Designing a minibinder for a bacterial C_GCAxxG_C_C family protein

Target sequence: MEKAEKAAAIFLGGYNCAQAVIAAFAEECGVDEETAKGMAAAFGGGIARTGETCGAVTGAMMAIGLLYGQKSGDDSENKEKTYERVHAFLERFQERNGLLRCKELLGCDVSTPEGRQQAKEADYHNTRCPKFVRDSAEIFESLLQEWRLQDR

Starting binder sequence: SPVVRRMRRNEREIAALQARLPALQEQIARIKRGGGKSAGDKAEKASLVLQAQGIMEELERPIRRLFHAKKEYARLN

The predicted pose of the binder on its target:
Amino acid sequence: MEKAEKAAAIFLGGYNCAQAVIAAFAEECGVDEETAKGMAAAFGGGIARTGETCGAVTGAMMAIGLLYGQKSGDDSENKEKTYERVHAFLERFQERNGLLRCKELLGCDVSTPEGRQQAKEADYHNTRCPKFVRDSAEIFESLLQEWRLQDR
Amino acid sequence: SPVVRRMRRNEREIAALQARLPALQEQIARIKRGGGKSAGDKAEKASLVLQAQGIMEELERPIRRLFHAKKEYARLN
């Protein structure tokens, strides 16, 4: 199954954007899905409903960190390479969606009672957010293929 | 300038597509406020959700064009 479809299914099954994206790649990242969902749980609604960075983006960033992140505090070269990978992801996500923050992508600020009610009543979970989840999974899957070829 | 005109055109396309969402979203909200549980209500909501998702997909093309136009503008200025 394509990663975009897997991520969308997890998201529509009631998980947040970050959980959906990281869980779709759990096997690749060497973690079980339950652990991935637990790690990502705090990042929904743009970091716990503060309306900040979209969970679809932070979920991909967690996956990048698990796969490529430095595991030694003195590995500054790998630290910088990890940031380059995140920048590549962010550029492609912005190319498709323009923006990064939940409140900007949705056009409402979910950190406010009014924005939360608007998102709930208009069903943004089913109408707007699935695109961001799918895009994140597609972009990350494509980048993984590129990065694996570079490692050969 | 040509690049500024392209930026404005894509911004207008984005705004026009975004302007189609509020009516769909209000219709979804009305169904949910009215209970939303009959088979007819669920089918109507599903249709509206698909329409909104379609508009979100349509937004990608002008957003992508605007993204690249902004990069070009930055290189020239």
């Amino acid at each position: 199954m394509e990663k975009a479809e897997k991520a969308a299914a997890i998201f529509l099954g009631g998980y947040n954007c970050a959980q959906a994206v990281i869980a779709a790649f759990a096997e690749e990242c060497g973690v079980d899905e339950e652990t991935a969902k637990g790690m990502a749980a705090a990042f929904g609604g743009g970091i716990a409903r503060t309306g900040e960075t979209c969970g679809a983006v932070t979920g991909a960033m967690m996956a990048i960190g698990l796969l490529y992140g430095q595991k030694s505090g003195d590995d500054s070269e790998n630290k910088e390479k990890t940031y380059e990978r995140v920048h590549a992801f962010l550029e492609r996500f912005q190319e498709r969606n323009g923006l990064l923050r939940c409140k900007e992508l949705l056009g409402c600020d979910v950190s406010t009672p009014e924005g939360r009610q608007q998102a709930k009543e208009a069903d943004y979970h089913n109408t707007r957010c699935p695109k961001f989840v799918r895009d994140s999974a597609e972009i990350f899957e494509s980048l993984l293929q590129e990065w694996r070829l570079q490692d050969r | 300038s040509p690049v500024v005109r392209r930026m404005r055109r894509n911004e207008r396309e984005i705004a026009a597509l975004q302007a189609r969402l509020p009516a769909l979203q209000e219709q979804i909200a009305r169904i949910k406020r009215g209970g939303g549980k009959s088979a007819g209500d669920k089918a109507e909501k599903a249709s509206l959700v698909l329409q909104a998702q379609g508009i979100m997909e349509e937004l990608e093309r002008p957003i992508r064009r605007l993204f690249h136009a902004k990069k070009e503008y930055a290189r020239l200025n």

Every structure and outcome here reflects how a predictive model sees the interface, and none comes from a laboratory measurement.

What happens with aspartate in place of the binder's Glu57? The design is about as likely to bind, by the model, so the starting design remains the reference, the best so far. On the binder's second helix, Glu57 rests against the target's Lys131. The shorter aspartate keeps the charge but only grazes that lysine, suggesting that this contact matters little.

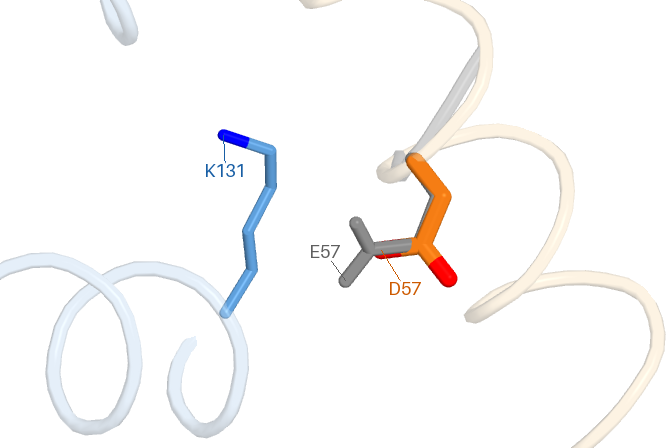
Aspartate in place of Glu57 beside target Lys131, with the old side chain gray, the new one orange and target residues blue. Here and below, any dashes link polar atoms that lie close in one sampled model; a bond that most other predictions lack is treated as absent in the text.

What about lysine in place of Glu60, a turn further along? This is expected to be a far weaker binder. Glu60 lies against target Arg96 and forms a salt bridge with target Lys131, although the target's acidic Asp135 is also near. With lysine, the model cannot place the binder reliably. A positive charge between two basic residues is the probable trouble.

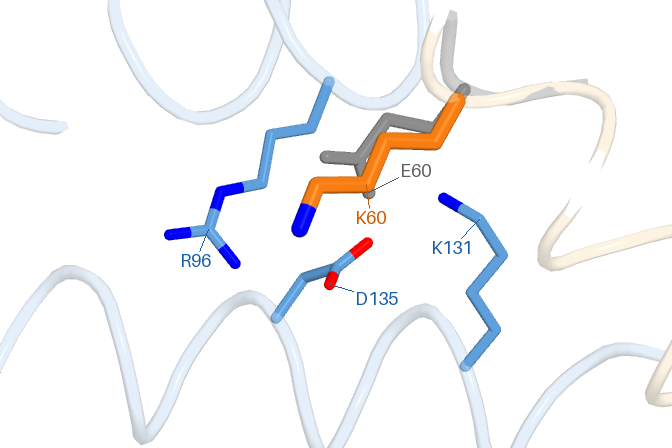
Lysine in place of Glu60, with target Arg96, Lys131 and Asp135.

How does the binder fare with valine in place of Ile28, asparagine in place of Ala29 and aspartate in place of Arg64? By the model, it is much less likely to bind. In the reference, Ile28 and Ala29 on the first helix touch the target's Ala122 and Glu121, while Arg64 on the second pairs with its Glu95. Aspartate could repel Glu95, but the variant has no dependable structure and the three replacements cannot be separated.

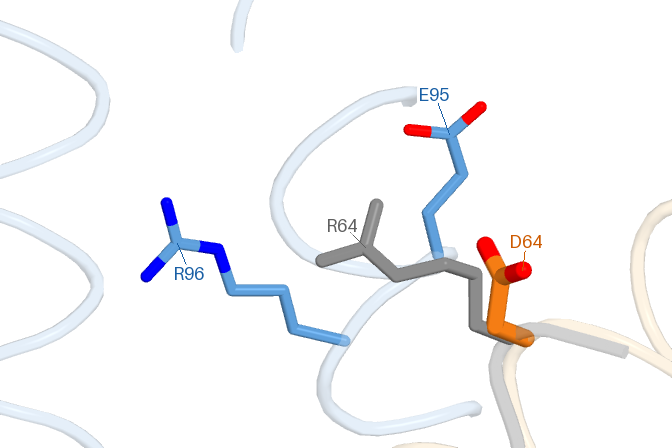
Aspartate in place of Arg64, with target Glu95 and Arg96.

What follows from proline in place of Glu57 together with lysine in place of Glu60? A far weaker binder is expected. It sits differently on the target, and neither new residue keeps a consistent contact where the glutamates met target Lys131 and Arg96. Proline tends to disrupt helices, though the lysine was already very costly alone.

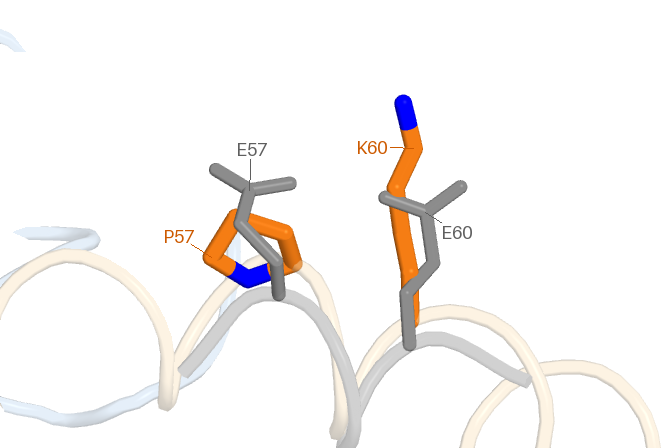
Proline in place of Glu57 and lysine in place of Glu60, with the old binder laid onto the new pose and no target residue near enough to draw.

Suppose the binder has tryptophan in place of Leu21, tyrosine in place of Ile28 and arginine in place of Glu60: what then? Binding becomes much less likely, by the model. Trp21 leans on target Arg128, which leucine hardly reached, and Tyr28 adds a hydrogen bond to target Asp123. Arg60 pairs with target Asp135 but crowds the target's positive Arg96 and Lys131. That repulsion may outweigh the gains, and the binder also loses polar contacts at Gln25, Ala29 and Lys45.

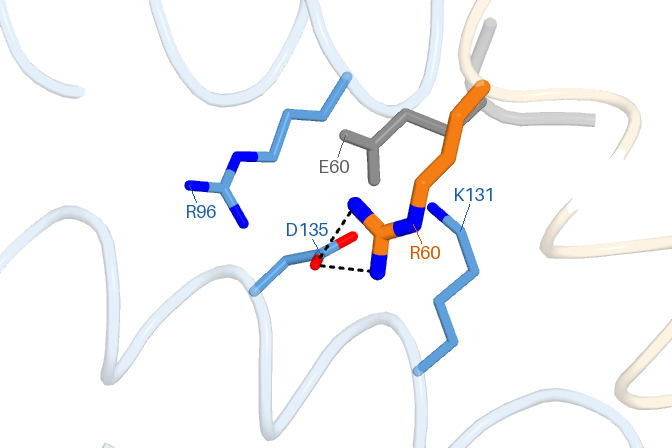
Arginine in place of Glu60, with target Arg96, Lys131 and Asp135.

What is the effect of methionine in place of Arg33 and leucine in place of His68? The result is expected to be a weaker binder. Arg33 forms a salt bridge with target Glu121, and His68 a hydrogen bond with target Glu95. Methionine finds no lasting partner and leucine scarcely reaches Glu95. Nonpolar side chains seem a poor match for these acids, though either replacement could be responsible.

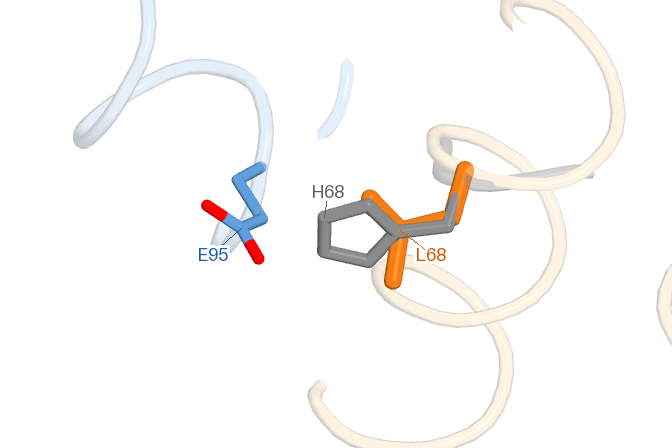
Leucine in place of His68, with target Glu95.

How about aspartate in place of both Glu57 and Glu60, with lysine in place of Phe67? The model makes this design far less likely to bind, and it yields no trustworthy arrangement. Asp57 was tolerated alone, so suspicion falls on the others. Asp60 may be too short to reach target Lys131, and Lys67 removes a ring that lay across the target's Glu91, Gln94 and Glu95.

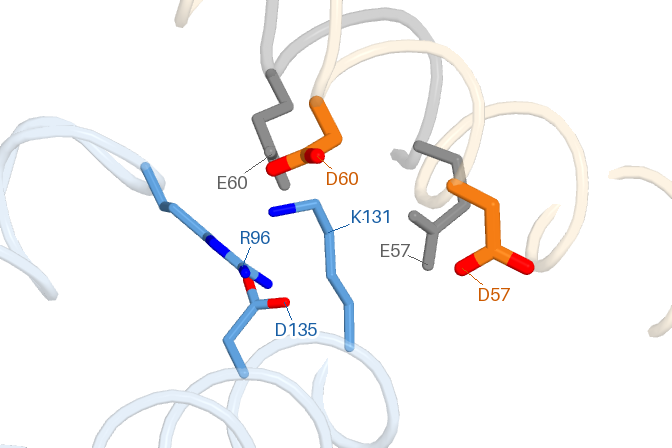
Aspartates in place of Glu57 and Glu60, with target Arg96, Lys131 and Asp135.

What does tryptophan in place of Met56 do? It is expected to make a stronger binder, and this design becomes the reference. Midway along the second helix, methionine touches target Arg128 and Phe132, whereas tryptophan keeps only Arg128. A broad aromatic ring can suit arginine's flat, charged group, which may explain the gain. So may shifts elsewhere: the binder's Lys32 now pairs with target Asp123, although its Gln25 loses a hydrogen bond to Arg128.

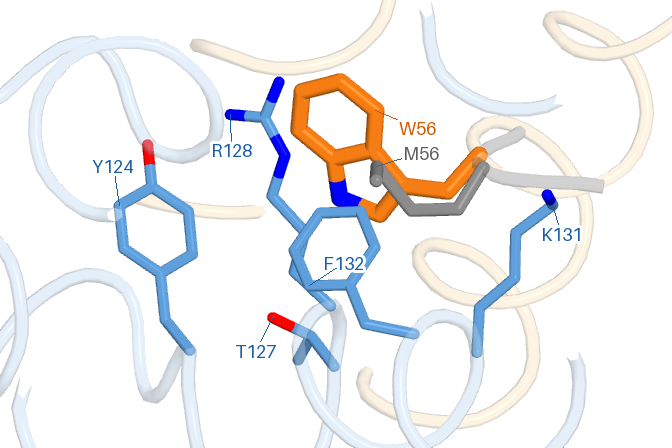
Tryptophan in place of Met56, with target Tyr124, Thr127, Arg128, Lys131 and Phe132.

Where do aspartate in place of Pro22 and glutamate in place of Gln25 lead? This design is less likely to bind than the Trp56 reference, by the model. On the first helix, Pro22 had no regular partner and Gln25 touched only target Ala122. Both acids now form salt bridges with target Arg128, and Glu25 hydrogen bonds to target Thr127. Meanwhile the binder's Val49 and Gln53 slip off Thr127. One helix may gain at the other's expense, but the contacts do not clearly explain the decline.

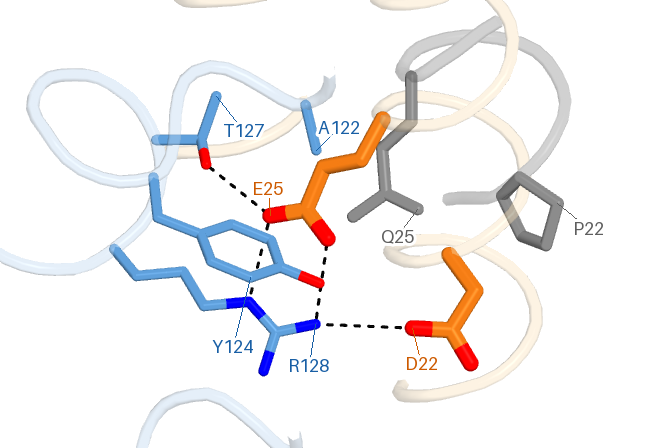
Aspartate in place of Pro22 and glutamate in place of Gln25, with target Ala122, Tyr124, Thr127 and Arg128.

What comes of glutamate in place of Gln25, alanine in place of Gly54 and methionine in place of Trp56? The combination is expected to be a stronger binder and takes over as the reference. Glu25 adds contact with target Tyr124 and a salt bridge to target Arg128. The restored Met56 spreads over the target's Arg128, Lys131 and Phe132. Ala54, like glycine, stays clear of the target but may steady the helix. No single replacement can take the credit.

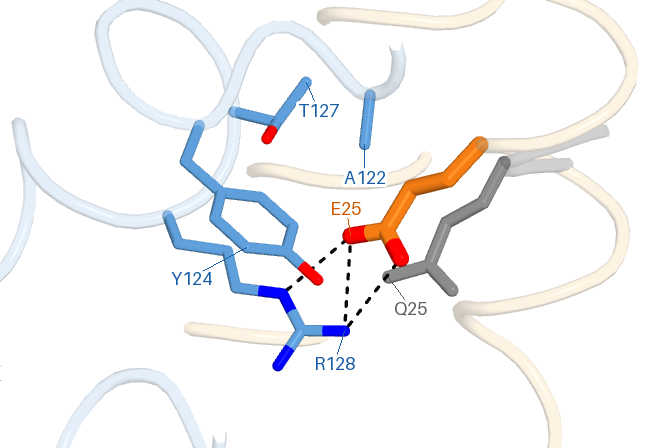
Glutamate in place of Gln25, with target Ala122, Tyr124, Thr127 and Arg128.

How does the design respond to aspartate in place of Leu21 and serine in place of Met56? It is expected to be neither a stronger nor a weaker binder, so the reference stays. Asp21 trades leucine's packing against target Arg128 for a salt bridge. Ser56 gives up methionine's broad contact but hydrogen bonds to the backbone of target Thr127. The new polar contacts may offset the lost packing.

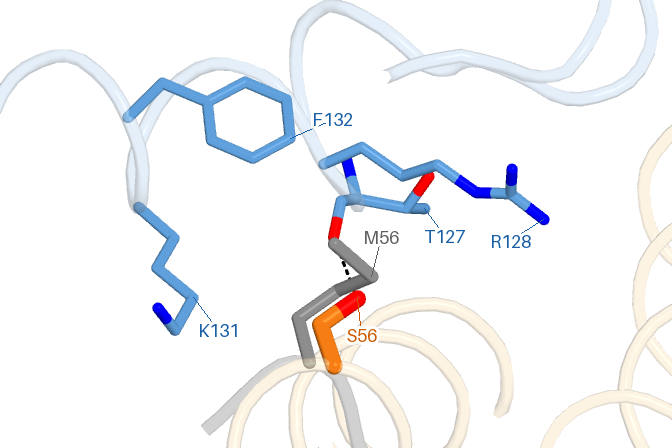
Serine in place of Met56, with target Thr127, Arg128, Lys131 and Phe132.

What if the binder carries asparagine in place of Lys32, tyrosine in place of Glu60 and arginine in place of His68? By the model, it is less likely to bind. The hydrogen bond from position 32 moves from the backbone of target Lys120 to that of Glu121, and Arg68 turns histidine's hydrogen bond with target Glu95 into a salt bridge. Tyr60 still touches target Arg96 but loses the salt bridge to Lys131, a plausible cost that this round does not isolate.

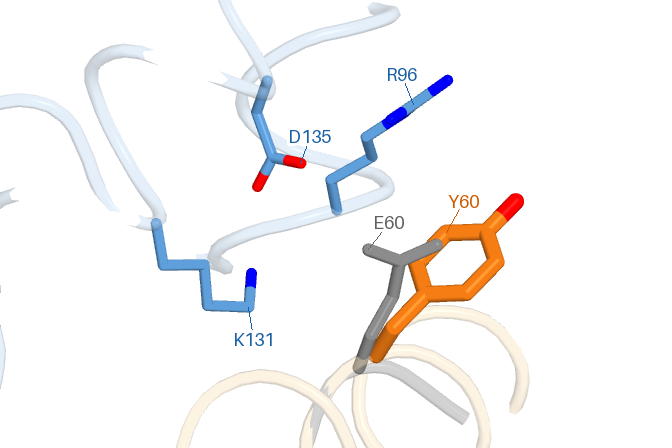
Tyrosine in place of Glu60, with target Arg96, Lys131 and Asp135.

What results from leucine in place of both Glu60 and Phe67? Expect a much weaker binder. Leu60 keeps contact with target Arg96 but has no charge to offer Lys131. Leu67 touches target Glu95 alone, where the ring also covered Glu91 and Gln94, and the binder's Arg64 loses its salt bridge to Glu95. These losses along the second helix probably add up.

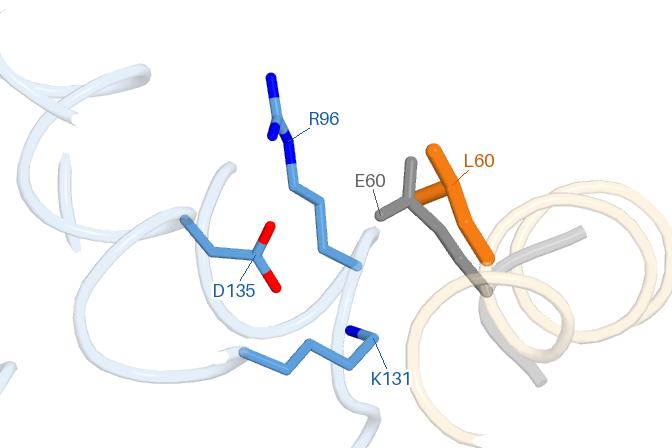
Leucine in place of Glu60, with target Arg96, Lys131 and Asp135.

What do methionine in place of Lys32, lysine in place of Met56 and phenylalanine in place of Lys71 do together? They leave the design far less likely to bind, by the model, which settles on no convincing complex. The original lysines supplied a hydrogen bond to the backbone of target Lys120 and a salt bridge to target Glu91. Nonpolar side chains can make neither, and Lys56 would bring positive charge toward the target's Arg128 and Lys131. Any of these could contribute.

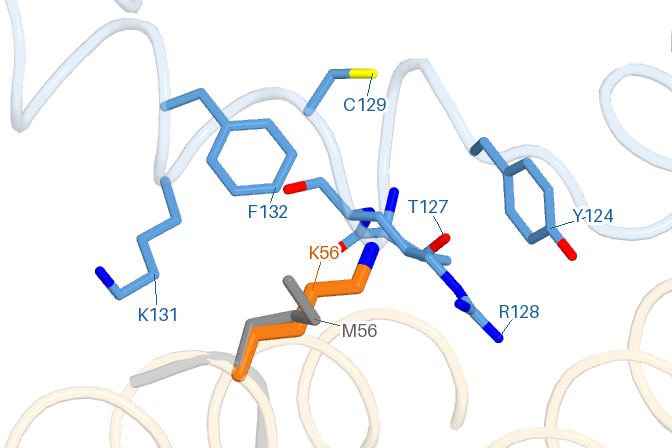
Lysine in place of Met56, with the variant laid onto the earlier pose beside target Thr127, Arg128, Lys131 and Phe132.

How does a design with arginine in place of Leu21, leucine in place of Glu25 and methionine in place of Glu60 compare? It is expected to be a far weaker binder. Its position on the target is too uncertain to read contacts from. The replacements remove the acids paired with target Arg128 and Lys131 and put a positive charge where Leu21 met Arg128, so poorer charge matching is a reasonable inference.

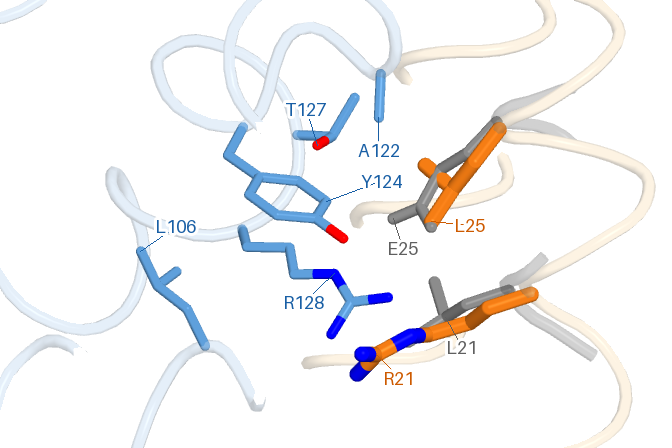
Arginine in place of Leu21 and leucine in place of Glu25, with the variant laid onto the earlier pose beside target Ala122, Tyr124, Thr127 and Arg128.

What happens with aspartate in place of Pro22 and arginine in place of Lys45? The design is more likely to bind, by the model, and becomes the reference. Asp22 forms a salt bridge with target Arg128, which proline did not engage, and the binder's Glu25 gains a hydrogen bond to target Thr127. Arg45, on the second helix, lets go of lysine's partner, target Asp123. The contacts point toward Asp22, but it was not tried alone. The same pair of acids fared worse alongside Trp56, Gly54 and Lys45, so context appears to matter.

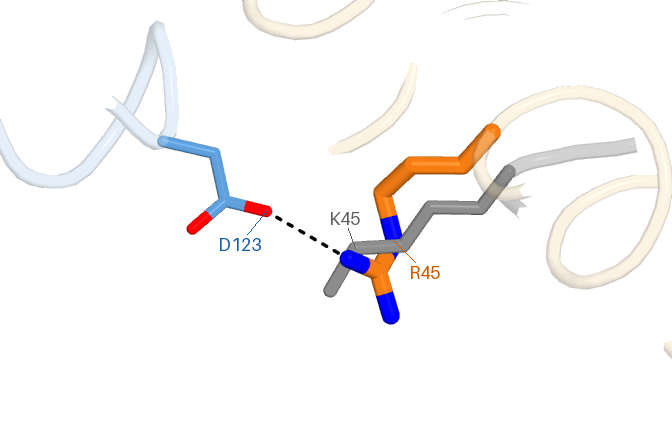
Arginine in place of Lys45, with target Asp123.

And isoleucine in place of Glu25? A weaker binder is expected. Isoleucine still lies against target Ala122 and Tyr124 but loses the hydrogen bond to Thr127 and the salt bridge to Arg128. This single replacement suggests that glutamate's reach and charged tip supply something that packing alone does not.

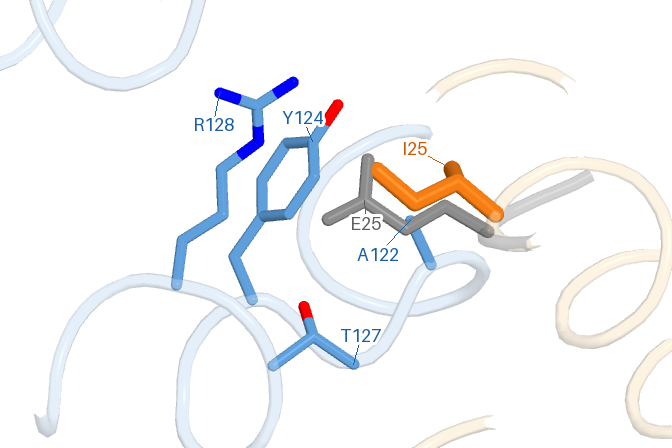
Isoleucine in place of Glu25, with target Ala122, Tyr124, Thr127 and Arg128.

The best design overall carries Asp22, Glu25, Arg45 and Ala54, with the original methionine at position 56. It is expected to be a far stronger binder than the starting design, and the model is confident about its interface.

Final binder sequence: SPVVRRMRRNEREIAALQARLDALEEQIARIKRGGGKSAGDKAERASLVLQAQAIMEELERPIRRLFHAKKEYARLN

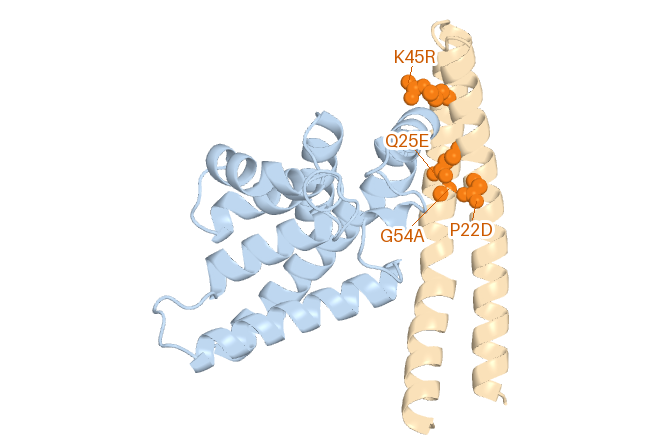
The final complex, with the target pale blue, the binder pale orange and the side chains that differ from the start as orange spheres.

For this target, the predictions favor acids facing its basic residues. On the binder's first helix, that means glutamate at 25 for target Arg128 and Thr127, joined in the right context by aspartate at 22. On the second, it means glutamate at 60 for target Lys131. Every design that replaced Glu60 fared worse, although only lysine was tried alone. Position 56 is more accommodating: methionine covers target Arg128, Lys131 and Phe132, while tryptophan and serine each suited particular backgrounds.

Toward the ends of the interface, the predictions favor basic or polar binder residues facing the target's acids: Arg33 for Glu121, Arg64 and His68 for Glu95, and Lys71 for Glu91, with the ring of Phe67 lying alongside. That evidence comes from combined replacements and is less certain. The predictions argue against positive charge near target Arg96, Arg128 and Lys131, and against trading the binder's salt bridges for nonpolar packing alone.